The starting design here is an antibody Fv, a heavy-chain variable domain (H:) paired with a light-chain one (L:), aimed at a PIN domain-containing protein from Thermococcus. PIN domains are best known as RNA-cutting enzymes. Residues are numbered sequentially along each chain as shown, and any residue without an H: or L: prefix belongs to the target.

Target: MRENTLLVVNTNVLFSFFGKSTTTRELIFLLSGRLISPKFAIEELYEHKNVIMKKARITPEDFESLISTLREHVMFVEEEFYAEFIPLALEITPDKDDVDFVALSLKINAPLWSNDKRLKEVDEIQVLTTKELLKILGIG

Starting design: VH: EVHLVESGGALVKPGGSLKLSCAASGFTLSNSYKSWVRQTPDKRLEWVATIEKILKFTYYPDSVKGQFTISRDNAKNTLYLQMSSLKSEDTAMYYCSIVDSSNTDYWGQGTSVTVSS VL: DVLMTQTPLSLPVSLGDQASISCKSSQSLVLSDGYSNLEWYLQKPGQSPKLLVYKVSNRYSGVPDRFSGSGSGTDFTLKISRVEAEDLGTYYCFQNLFNPYAFGGGTKLEIK

Predicted complex (target, then binder):
């Protein structure tokens, strides 16, 4: 049986794609084709578009280009893919803003890439910080 | 010579426990994708456990989650399946399946588990 | 759970015939970017399963050209262009995208 492990990416990791840090951007490129996230995460990026553009000092055209690049490396899935796991995710997730990511992680047996240490308290899923991911990959 | 050899299959009563072994020789289990698959008497194949190669997490279907535990001992080059609270529906031939670091697939010949009163 | 349905359950053939085996999933196995993975296995009598095809259409090392996998979405096919005696046995499709990972029920390829 061959490996087909995916990695779920939360919104805060995706925000780092637009920032000055190259670590998250390099990991997203390295792990291209293995990354998955709820479509909700794209909506969150657009909701904070003005803040992101101001901090990153980019134009609206640059923002759209970076979103397009992000979509090339991360698979964004509709809620219907993981909807049957939302009730369980609501029960076990400390922060309701993380429920979609936890539900997706449960649906596809995929670890969740997040730096929120509260998510490590959710025993039903496997959570990796950026530091842990770098160590496993032998980069950092 | 490359071998995967499963062992530890037995006849057990319901509620019993077993620990299966899968010993590898001729290649190294470290940095490999490791799984257990069972074949029931009706020839249906069922996935029951995996340790992934890259992130090394373990996965189970809900049907055996909390009942089966996959583990390995890299020093002994051996994969294990600890089974507890066995039921008649756990009666099967149990195979280990390995994909090594060179992307070569290996399957053992299986070990038979029978759960019967 | 993703249900994997294989047809036919039994496929009698003469040597040299073309054979076609169907595998259907209850959910699409293709994600929004076209990512998909479906495997085909052959289990010969008295043997363990062996990989034939991975990622829908990629032949595993040493698998003859007469084997070809195809499909997308929910519908997948394994074709054998000229059946040989060594091809006889039971064929299983397998998905490892969605929990739980699941095999099809099998298709027995046998001589008429």
């Amino acid at each position: 049986m061959r490996e087909n492990t995916l990695l779920v990416v939360n919104t805060n990791v995706l925000f780092s794609f637009f920032g000055k840090s190259t670590t998250t951007r390099e990991l997203i490129f390295l792990l291209s084709g293995r990354l998955i996230s709820p479509k909700f995460a794209i909506e969150e990026l657009y909701e904070h578009k003005n803040v992101i553009m101001k901090k990153a000092r980019i134009t609206p055209e640059d923002f759209e280009s970076l979103i397009s690049t992000l979509r090339e490396h991360v698979m964004f899935v509709e809620e219907e893919f993981y909807a049957e796991f939302i009730p369980l995710a609501l029960e076990i997730t400390p922060d309701k803003d993380d429920v979609d990511f936890v539900a997706l992680s449960l649906k596809i047996n995929a670890p969740l890439w997040s730096n929120d240490k509260r998510l490590k308290e959710v025993d039903e899923i496997q959570v990796l910080t950026t530091k842990e991911l770098l160590k496993i990959l032998g980069i950092g | 010579e490359v071998h995967l050899v499963e062992s530890g299959g037995a006849l057990v009563k319901p509620g019993g426990s077993l620990k299966l072994s899968c010993a590898a020789s001729g290649f190294t289990l470290s940095n490999s994708y490791k799984s257990w698959v069972r074949q029931t008497p009706d020839k249906r194949l069922e996935w029951v456990a995996t340790i992934e190669k890259i992130l090394k997490f373990t996965y189970y279907p809900d049907s055996v989650k909390g009942q089966f535990t996959i583990s390995r001992d890299n020093a002994k080059n051996t994969l294990y399946l600890q089974m507890s609270s066995l039921k008649s529906e756990d009666t099967a031939m149990y195979y280990c399946s390995i994909v090594d670091s060179s992307n070569t697939d290996y399957w053992g010949q299986g070990t038979s588990v029978t759960v019967s009163s | 759970d993703v249900l994997m349905t294989q047809t036919p359950l039994s496929l009698p053939v003469s040597l040299g015939d073309q054979a076609s085996i169907s595998c259907k999933s209850s959910q699409s196995l293709v994600l929004s970017d076209g990512y998909s993975n479906l495997e085909w296995y052959l289990q010969k009598p008295g043997q363990s399963p062996k990989l034939l095809v991975y990622k829908v259409s990629n032949r595993y090392s040493g698998v003859p050209d007469r084997f070809s996998g195809s499909g997308s979405g929910t519908d997948f096919t394994l074709k054998i262009s000229r059946v040989e005696a060594e091809d006889l046995g039971t064929y299983y499709c397998f998905q490892n995208l969605f929990n739980p990972y699941a095999f099809g029920g099998g298709t027995k390829l046998e001589i008429k």

How does it sit? The model finds no settled placement on the target, so no contact of the starting design can be trusted. Everything below, structures and outcomes alike, is computed from predicted complexes and their interfaces, not measured. Each round tests one or more swaps on the parent sequence, the best design so far.

Describe the binding consequence of L:Y54R, a framework swap beside CDR-L2.
Result: Decline, by prediction. The parent sequence stays. Aromatic Tyr54 becomes a long, positively charged Arg, but neither version has a dependable placement, so contacts cannot explain the drop.

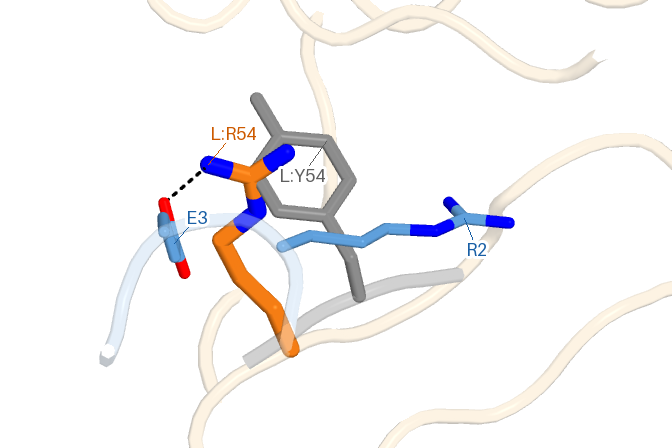
L:Y54R, with the old side chain gray, the new one orange and target residues Arg2 and Glu3 blue. Dashes in these pictures mark polar contacts in a single prediction; the discussion ignores those that don't recur across predictions.

If we introduce H:N103S and H:D105A in CDR-H3 with L:Y35F in CDR-L1, should we expect the binder to improve?
Result: No, a decline is predicted, and the parent sequence stays. All three swaps remove polar groups or shorten side chains: Ser is smaller than Asn, Ala has no charge, and Phe lacks the hydroxyl of Tyr. With no reliable contacts before or after, the loss cannot be assigned to any one of them.

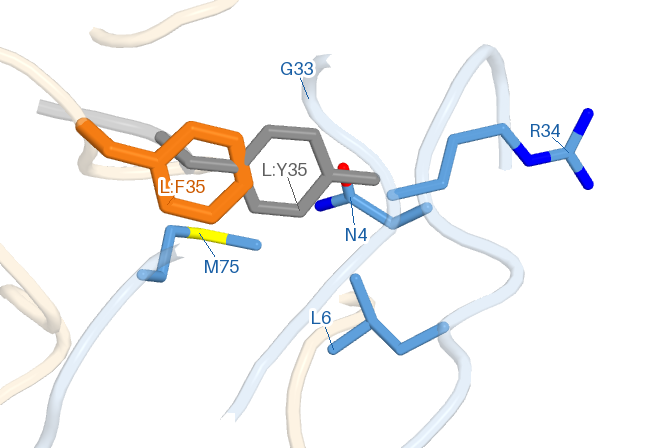
L:Y35F, near target residues Asn4, Leu6, Gly33, Arg34 and Met75.

Do H:Y59W in CDR-H2 and L:Q27E in CDR-L1 disrupt the binder's association with the target?
Result: No, predicted association is essentially unaffected, and the parent sequence stays. One swap trades an aromatic ring for a larger one; the other turns a neutral side chain negative. The complex is still not placed dependably, so the contacts cannot say whether both are harmless or one offsets the other.

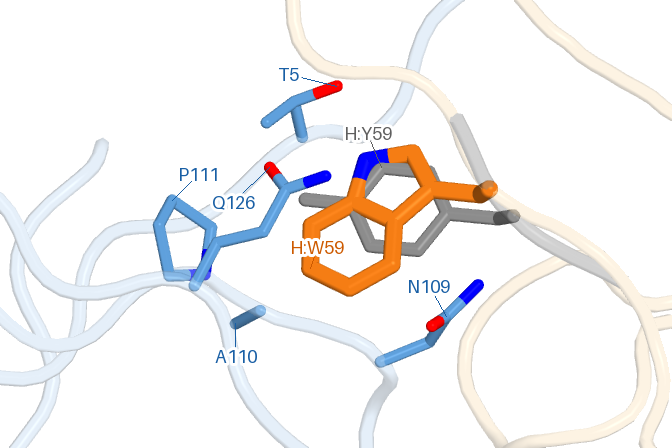
H:Y59W, near target residues Thr5, Asn109, Ala110, Pro111 and Gln126.

State whether L:F98L, in CDR-L3, is favourable or unfavourable for binding.
Result: Favourable, with a large predicted gain; this becomes the parent sequence. The binder now settles on the target, and L:Leu98 rests against Phe81 and Lys107. A likely reason is size: Leu stays greasy but is less bulky than Phe, which may let the loop sit closer.

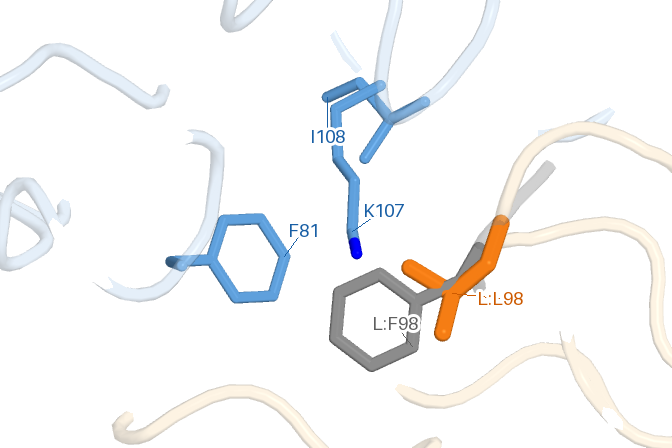
L:F98L, with target residues Phe81, Lys107 and Ile108.

Is the variant carrying L:E39G in CDR-L1 with L:L98I and L:N99E in CDR-L3 worth pursuing for binding?
Result: No, it is predicted to bind far worse, so the parent sequence stays. In the parent, L:Glu39 hydrogen-bonds through its side chain to the backbone of Arg2, L:Leu98 touches Phe81 and Lys107, and L:Asn99 bonds to the backbone of Leu106 and Lys107 while resting on Asn109. The variant has no dependable placement, so all of this is lost. Gly has no side chain to replace Glu39's bond, which may contribute, but the three effects cannot be separated.

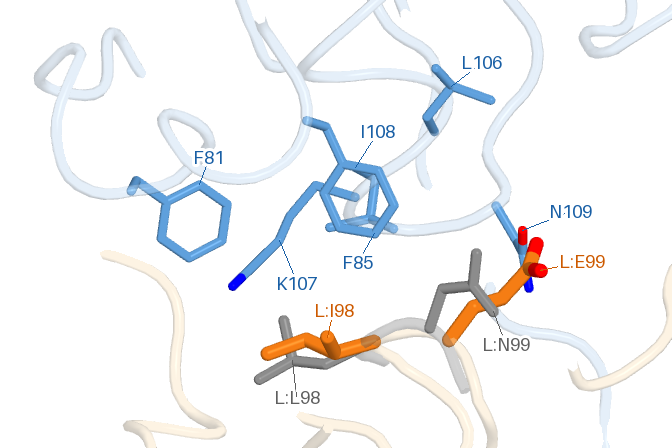
L:N99E and L:L98I laid onto the earlier design's pose, with target residues Phe81, Phe85, Leu106, Lys107, Ile108 and Asn109.

Would H:F57N, in CDR-H2, make the binder better?
Result: Probably not; it looks far worse in the prediction, and the parent sequence stays. H:Phe57 lies against Gln126, whereas the Asn variant has no settled placement. This swap is alone, so the loss belongs to it. Asn is smaller and polar, and probably gives up greasy contact surface that Phe supplies.

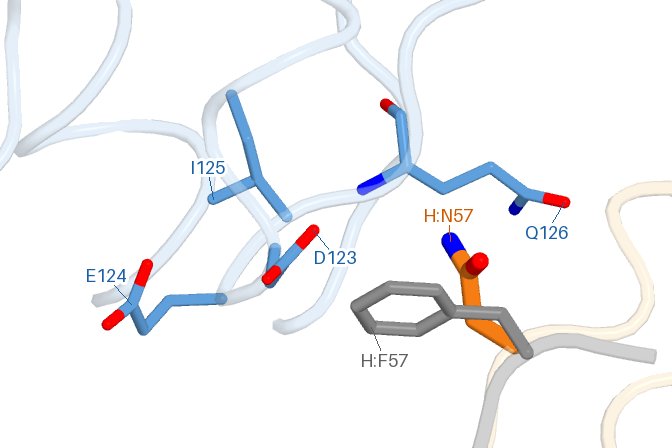
H:F57N laid onto the earlier design's pose, with target residues Asp123, Glu124, Ile125 and Gln126.

Describe the binding consequence of H:F57N combined with H:N103D, in CDR-H3.
Result: Decline, by prediction; the parent sequence stays. Yet the contacts look busy. H:Asn57 touches and hydrogen-bonds to Gln126, and H:Asp103 keeps its backbone hydrogen bond to Arg2 while adding a salt bridge. Elsewhere, H:Glu52 bonds to Thr5 and H:Lys53 pairs with Glu3. Perhaps these polar gains do not repay the greasy surface lost at position 57.

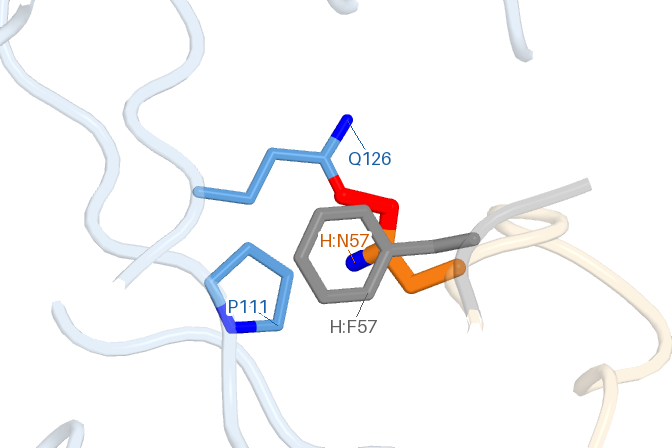
H:F57N, with the old binder laid onto the new pose, near target residues Pro111 and Gln126.

If we introduce L:L97Y, in CDR-L3, should we expect the binder to improve?
Result: No, expect a large decline, according to the prediction. The parent sequence stays. L:Leu97 only grazes Asn4, Leu6, Lys107 and Ile108, but the Tyr variant loses its settled placement. Tyr is much bulkier, so crowding is a plausible cause.

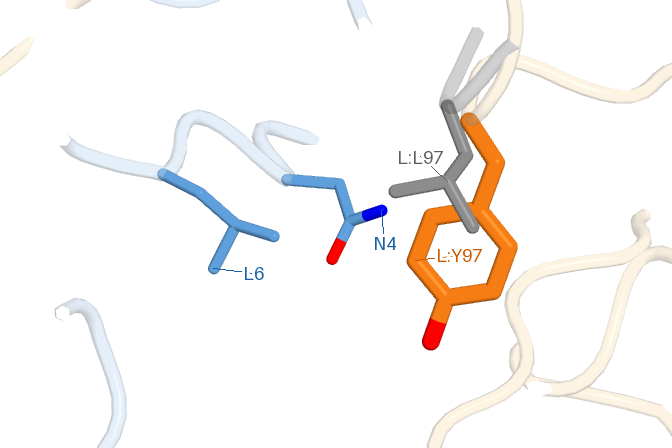
L:L97Y, with target residues Asn4 and Leu6.

Do H:Y33F and H:S35G in CDR-H1, with L:S32G in CDR-L1, disrupt the binder's association with the target?
Result: Yes, association is predicted to be strongly disrupted, and the parent sequence stays. Before the swaps, H:Tyr33 lies against Met1, Arg2 and Glu3, H:Ser35 against Met1, and L:Ser32 lightly touches Met75. Afterwards no placement is dependable. Each swap removes a hydroxyl, which may matter, but the trio does not reveal where.

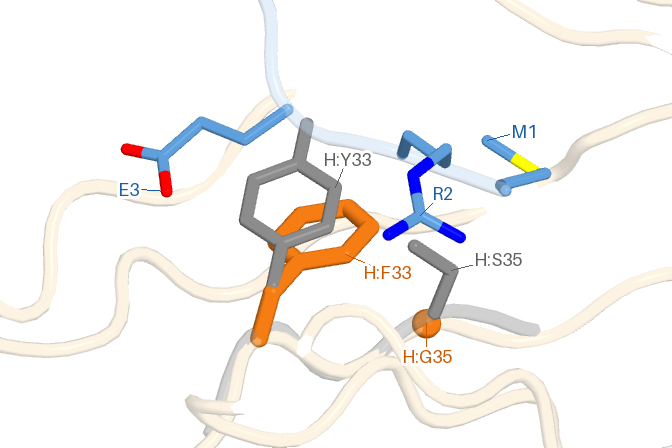
H:Y33F and H:S35G laid onto the earlier design's pose, with target residues Met1, Arg2 and Glu3.

State whether H:F57M in CDR-H2, L:N37R in CDR-L1 and L:Y60D in CDR-L2 are together favourable or unfavourable for binding.
Result: Favourable, with a large predicted gain; this is the new parent sequence. H:Phe57 touched only Gln126, while H:Met57 reaches Pro111, Gln126 and Leu128. L:Asp60 forms a salt bridge with Arg2, where Tyr only grazed it. L:Arg37 still makes just light contact with Asn4. H:Glu52 gains a hydrogen bond to Thr5, though H:Asp105 loses its salt bridge with Arg2. Greasy reach and opposite charge may both help, but their shares are unknown.

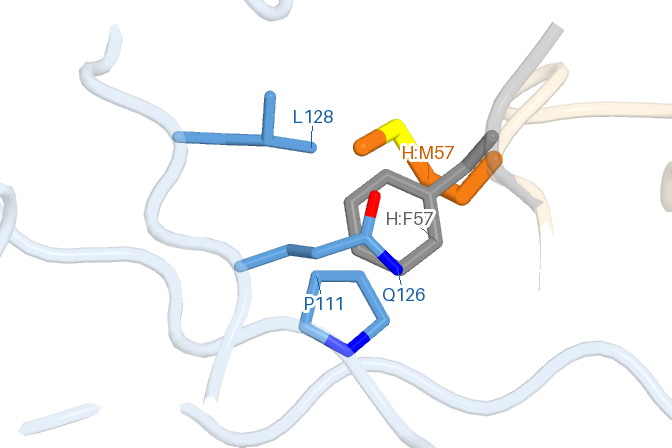
H:F57M, with the old binder laid onto the new pose, near target residues Pro111, Gln126 and Leu128.

Is the variant with H:S97G in CDR-H3, L:E39D in CDR-L1 and L:L98Y in CDR-L3 worth pursuing for binding?
Result: No, it is predicted to bind worse; the parent sequence stays. H:Ser97 loses its side-chain hydrogen bond to the backbone of Met1, and L:Asp39 only brushes Arg2, where Glu bonded to its backbone. L:Tyr98 keeps Phe81 and Lys107 and adds Ile108, but nearby L:Asn99 loses its bond to the backbone of Leu106. The lost hydrogen bonds probably outweigh the added packing, though no single swap can be blamed.

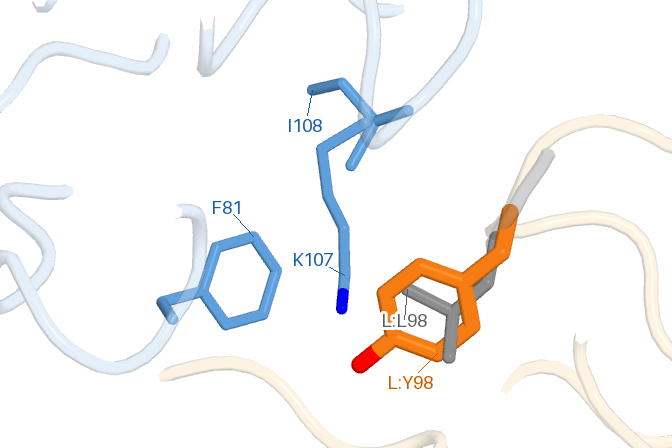
L:L98Y, with target residues Phe81, Lys107 and Ile108.

Would H:T104W in CDR-H3, L:R37Q in CDR-L1 and L:D60R in CDR-L2 make the binder better?
Result: Probably not; the prediction is far worse, and the parent sequence stays. H:Thr104 and L:Arg37 touch the target only lightly, at Arg2 and Asn4, while L:Asp60 holds a salt bridge with Arg2. The variant has no settled placement. Arg at position 60 would set positive charge near positive Arg2, a likely problem, but the bulky Trp could also contribute.

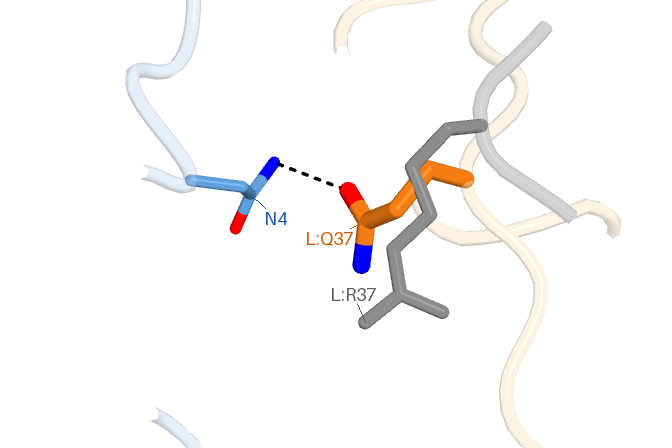
L:R37Q, with target residue Asn4.

Describe the binding consequence of L:N99Q, in CDR-L3.
Result: Decline, by prediction; the parent sequence stays. L:Gln99 still touches and hydrogen-bonds to Asn109, but it loses the side-chain bond to the backbone of Leu106 and the backbone-to-backbone bond with Lys107. Gln has the same amide as Asn on a longer side chain, so length is the likely culprit. H:Met57 also loses Leu128.

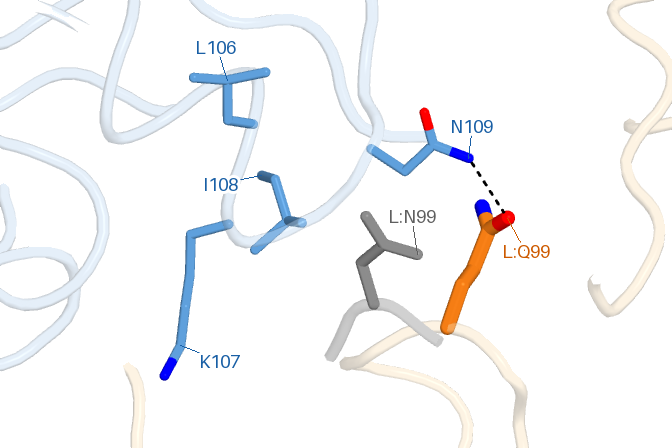
L:N99Q, with target residues Leu106, Lys107, Ile108 and Asn109.

If we introduce H:N103D in CDR-H3 and L:V30L in CDR-L1, should we expect the binder to improve?
Result: Yes, improvement is predicted, and this becomes the parent sequence. H:Asp103 keeps the backbone hydrogen bond to Arg2 but not the additional bond that Asn made, and H:Val99 now rests on Arg2. L:Leu30, like Val before it, has no steady target contact. Negative charge near Arg2 may help, although no salt bridge appears here, and the two swaps are not separated.

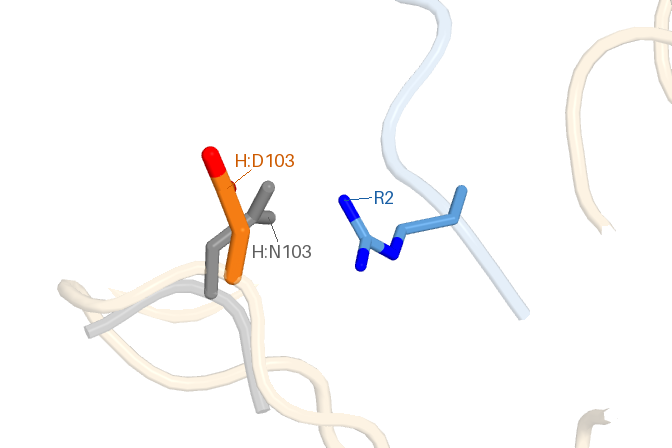
H:N103D, with target residue Arg2.

Do H:L55F in CDR-H2, L:D33A in CDR-L1 and L:F94Y in CDR-L3 disrupt the binder's association with the target?
Result: Yes, association is predicted to be disrupted, and the parent sequence stays. H:Phe55 keeps Thr5, Leu7 and Pro111 and adds Leu128 and Leu133. L:Ala33 loses contact with Met75, while L:Tyr94 still rests on Met1. L:Arg37 also loses its hydrogen bond to Asn4. The smaller Ala may cost something, but the mixed contacts do not settle the matter.

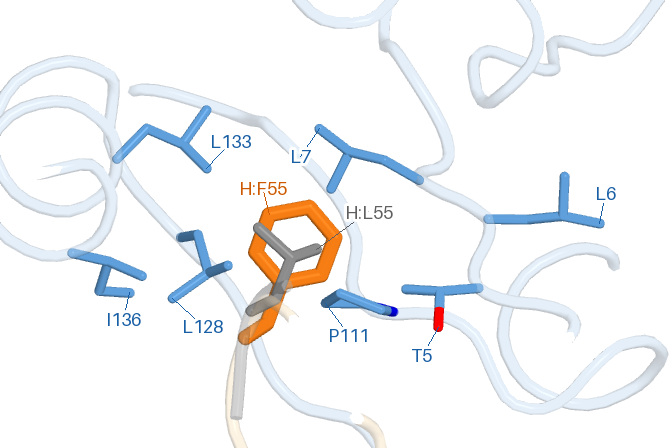
H:L55F, with target residues Thr5, Leu6, Leu7, Pro111, Leu128, Leu133 and Ile136.

State whether H:Y33A in CDR-H1 and H:Y59V in CDR-H2 are together favourable or unfavourable for binding.
Result: Neither; the pair looks neutral in the prediction, and the parent sequence stays. H:Ala33 still touches Glu3, and H:Val59 keeps Asn109 but loses Ala110. Other contacts shift: L:Asp60 loses its salt bridge with Arg2, while H:Tyr60 gains a backbone hydrogen bond to Asn109. Gains and losses may roughly cancel.

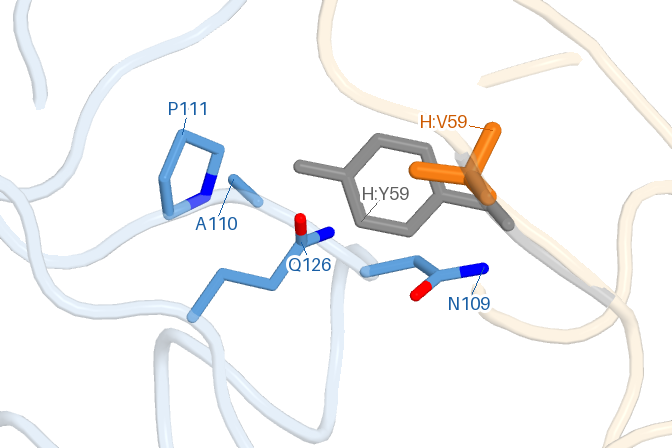
H:Y59V, with target residues Asn109, Ala110, Pro111 and Gln126.

The best design overall is therefore the parent sequence with H:N103D and L:V30L added, predicted to be far better than the start.

Final design: VH: EVHLVESGGALVKPGGSLKLSCAASGFTLSNSYKSWVRQTPDKRLEWVATIEKILKMTYYPDSVKGQFTISRDNAKNTLYLQMSSLKSEDTAMYYCSIVDSSDTDYWGQGTSVTVSS VL: DVLMTQTPLSLPVSLGDQASISCKSSQSLLLSDGYSRLEWYLQKPGQSPKLLVYKVSNRDSGVPDRFSGSGSGTDFTLKISRVEAEDLGTYYCFQNLLNPYAFGGGTKLEIK

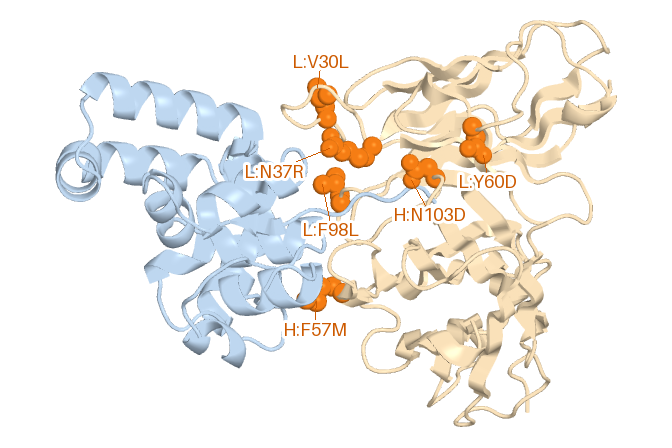
The whole final complex, with the target pale blue, the binder pale orange and the side chains that differ from the start as orange spheres.

What does this target want from a binder? The predictions favor a greasy side chain at H:57, where Met reaches Pro111, Gln126 and Leu128; avoid Asn there, which fails alone and with a partner. At L:98 they favor Leu over Phe. Ile and Tyr also appear in losing designs, but only alongside other swaps. Keep Leu at L:97 rather than bulky Tyr, and Asn at L:99, since even the similar Gln loses bonds to the Leu106–Lys107 backbone.

Around the target's first residues, polar and negative groups look useful. L:Glu39 and H:Ser97 bond to the backbone of Arg2 and Met1, and L:Asp60 pairs with Arg2's charge. Asp at H:103 belongs to the best design, but its own share is unproven. Avoid positive charge at L:60, with the caution that Arg was tested there only in company. H:59 seems tolerant, again judged only from paired swaps, and H:33 remains open: Ala passes in one combination, while Phe falls in another.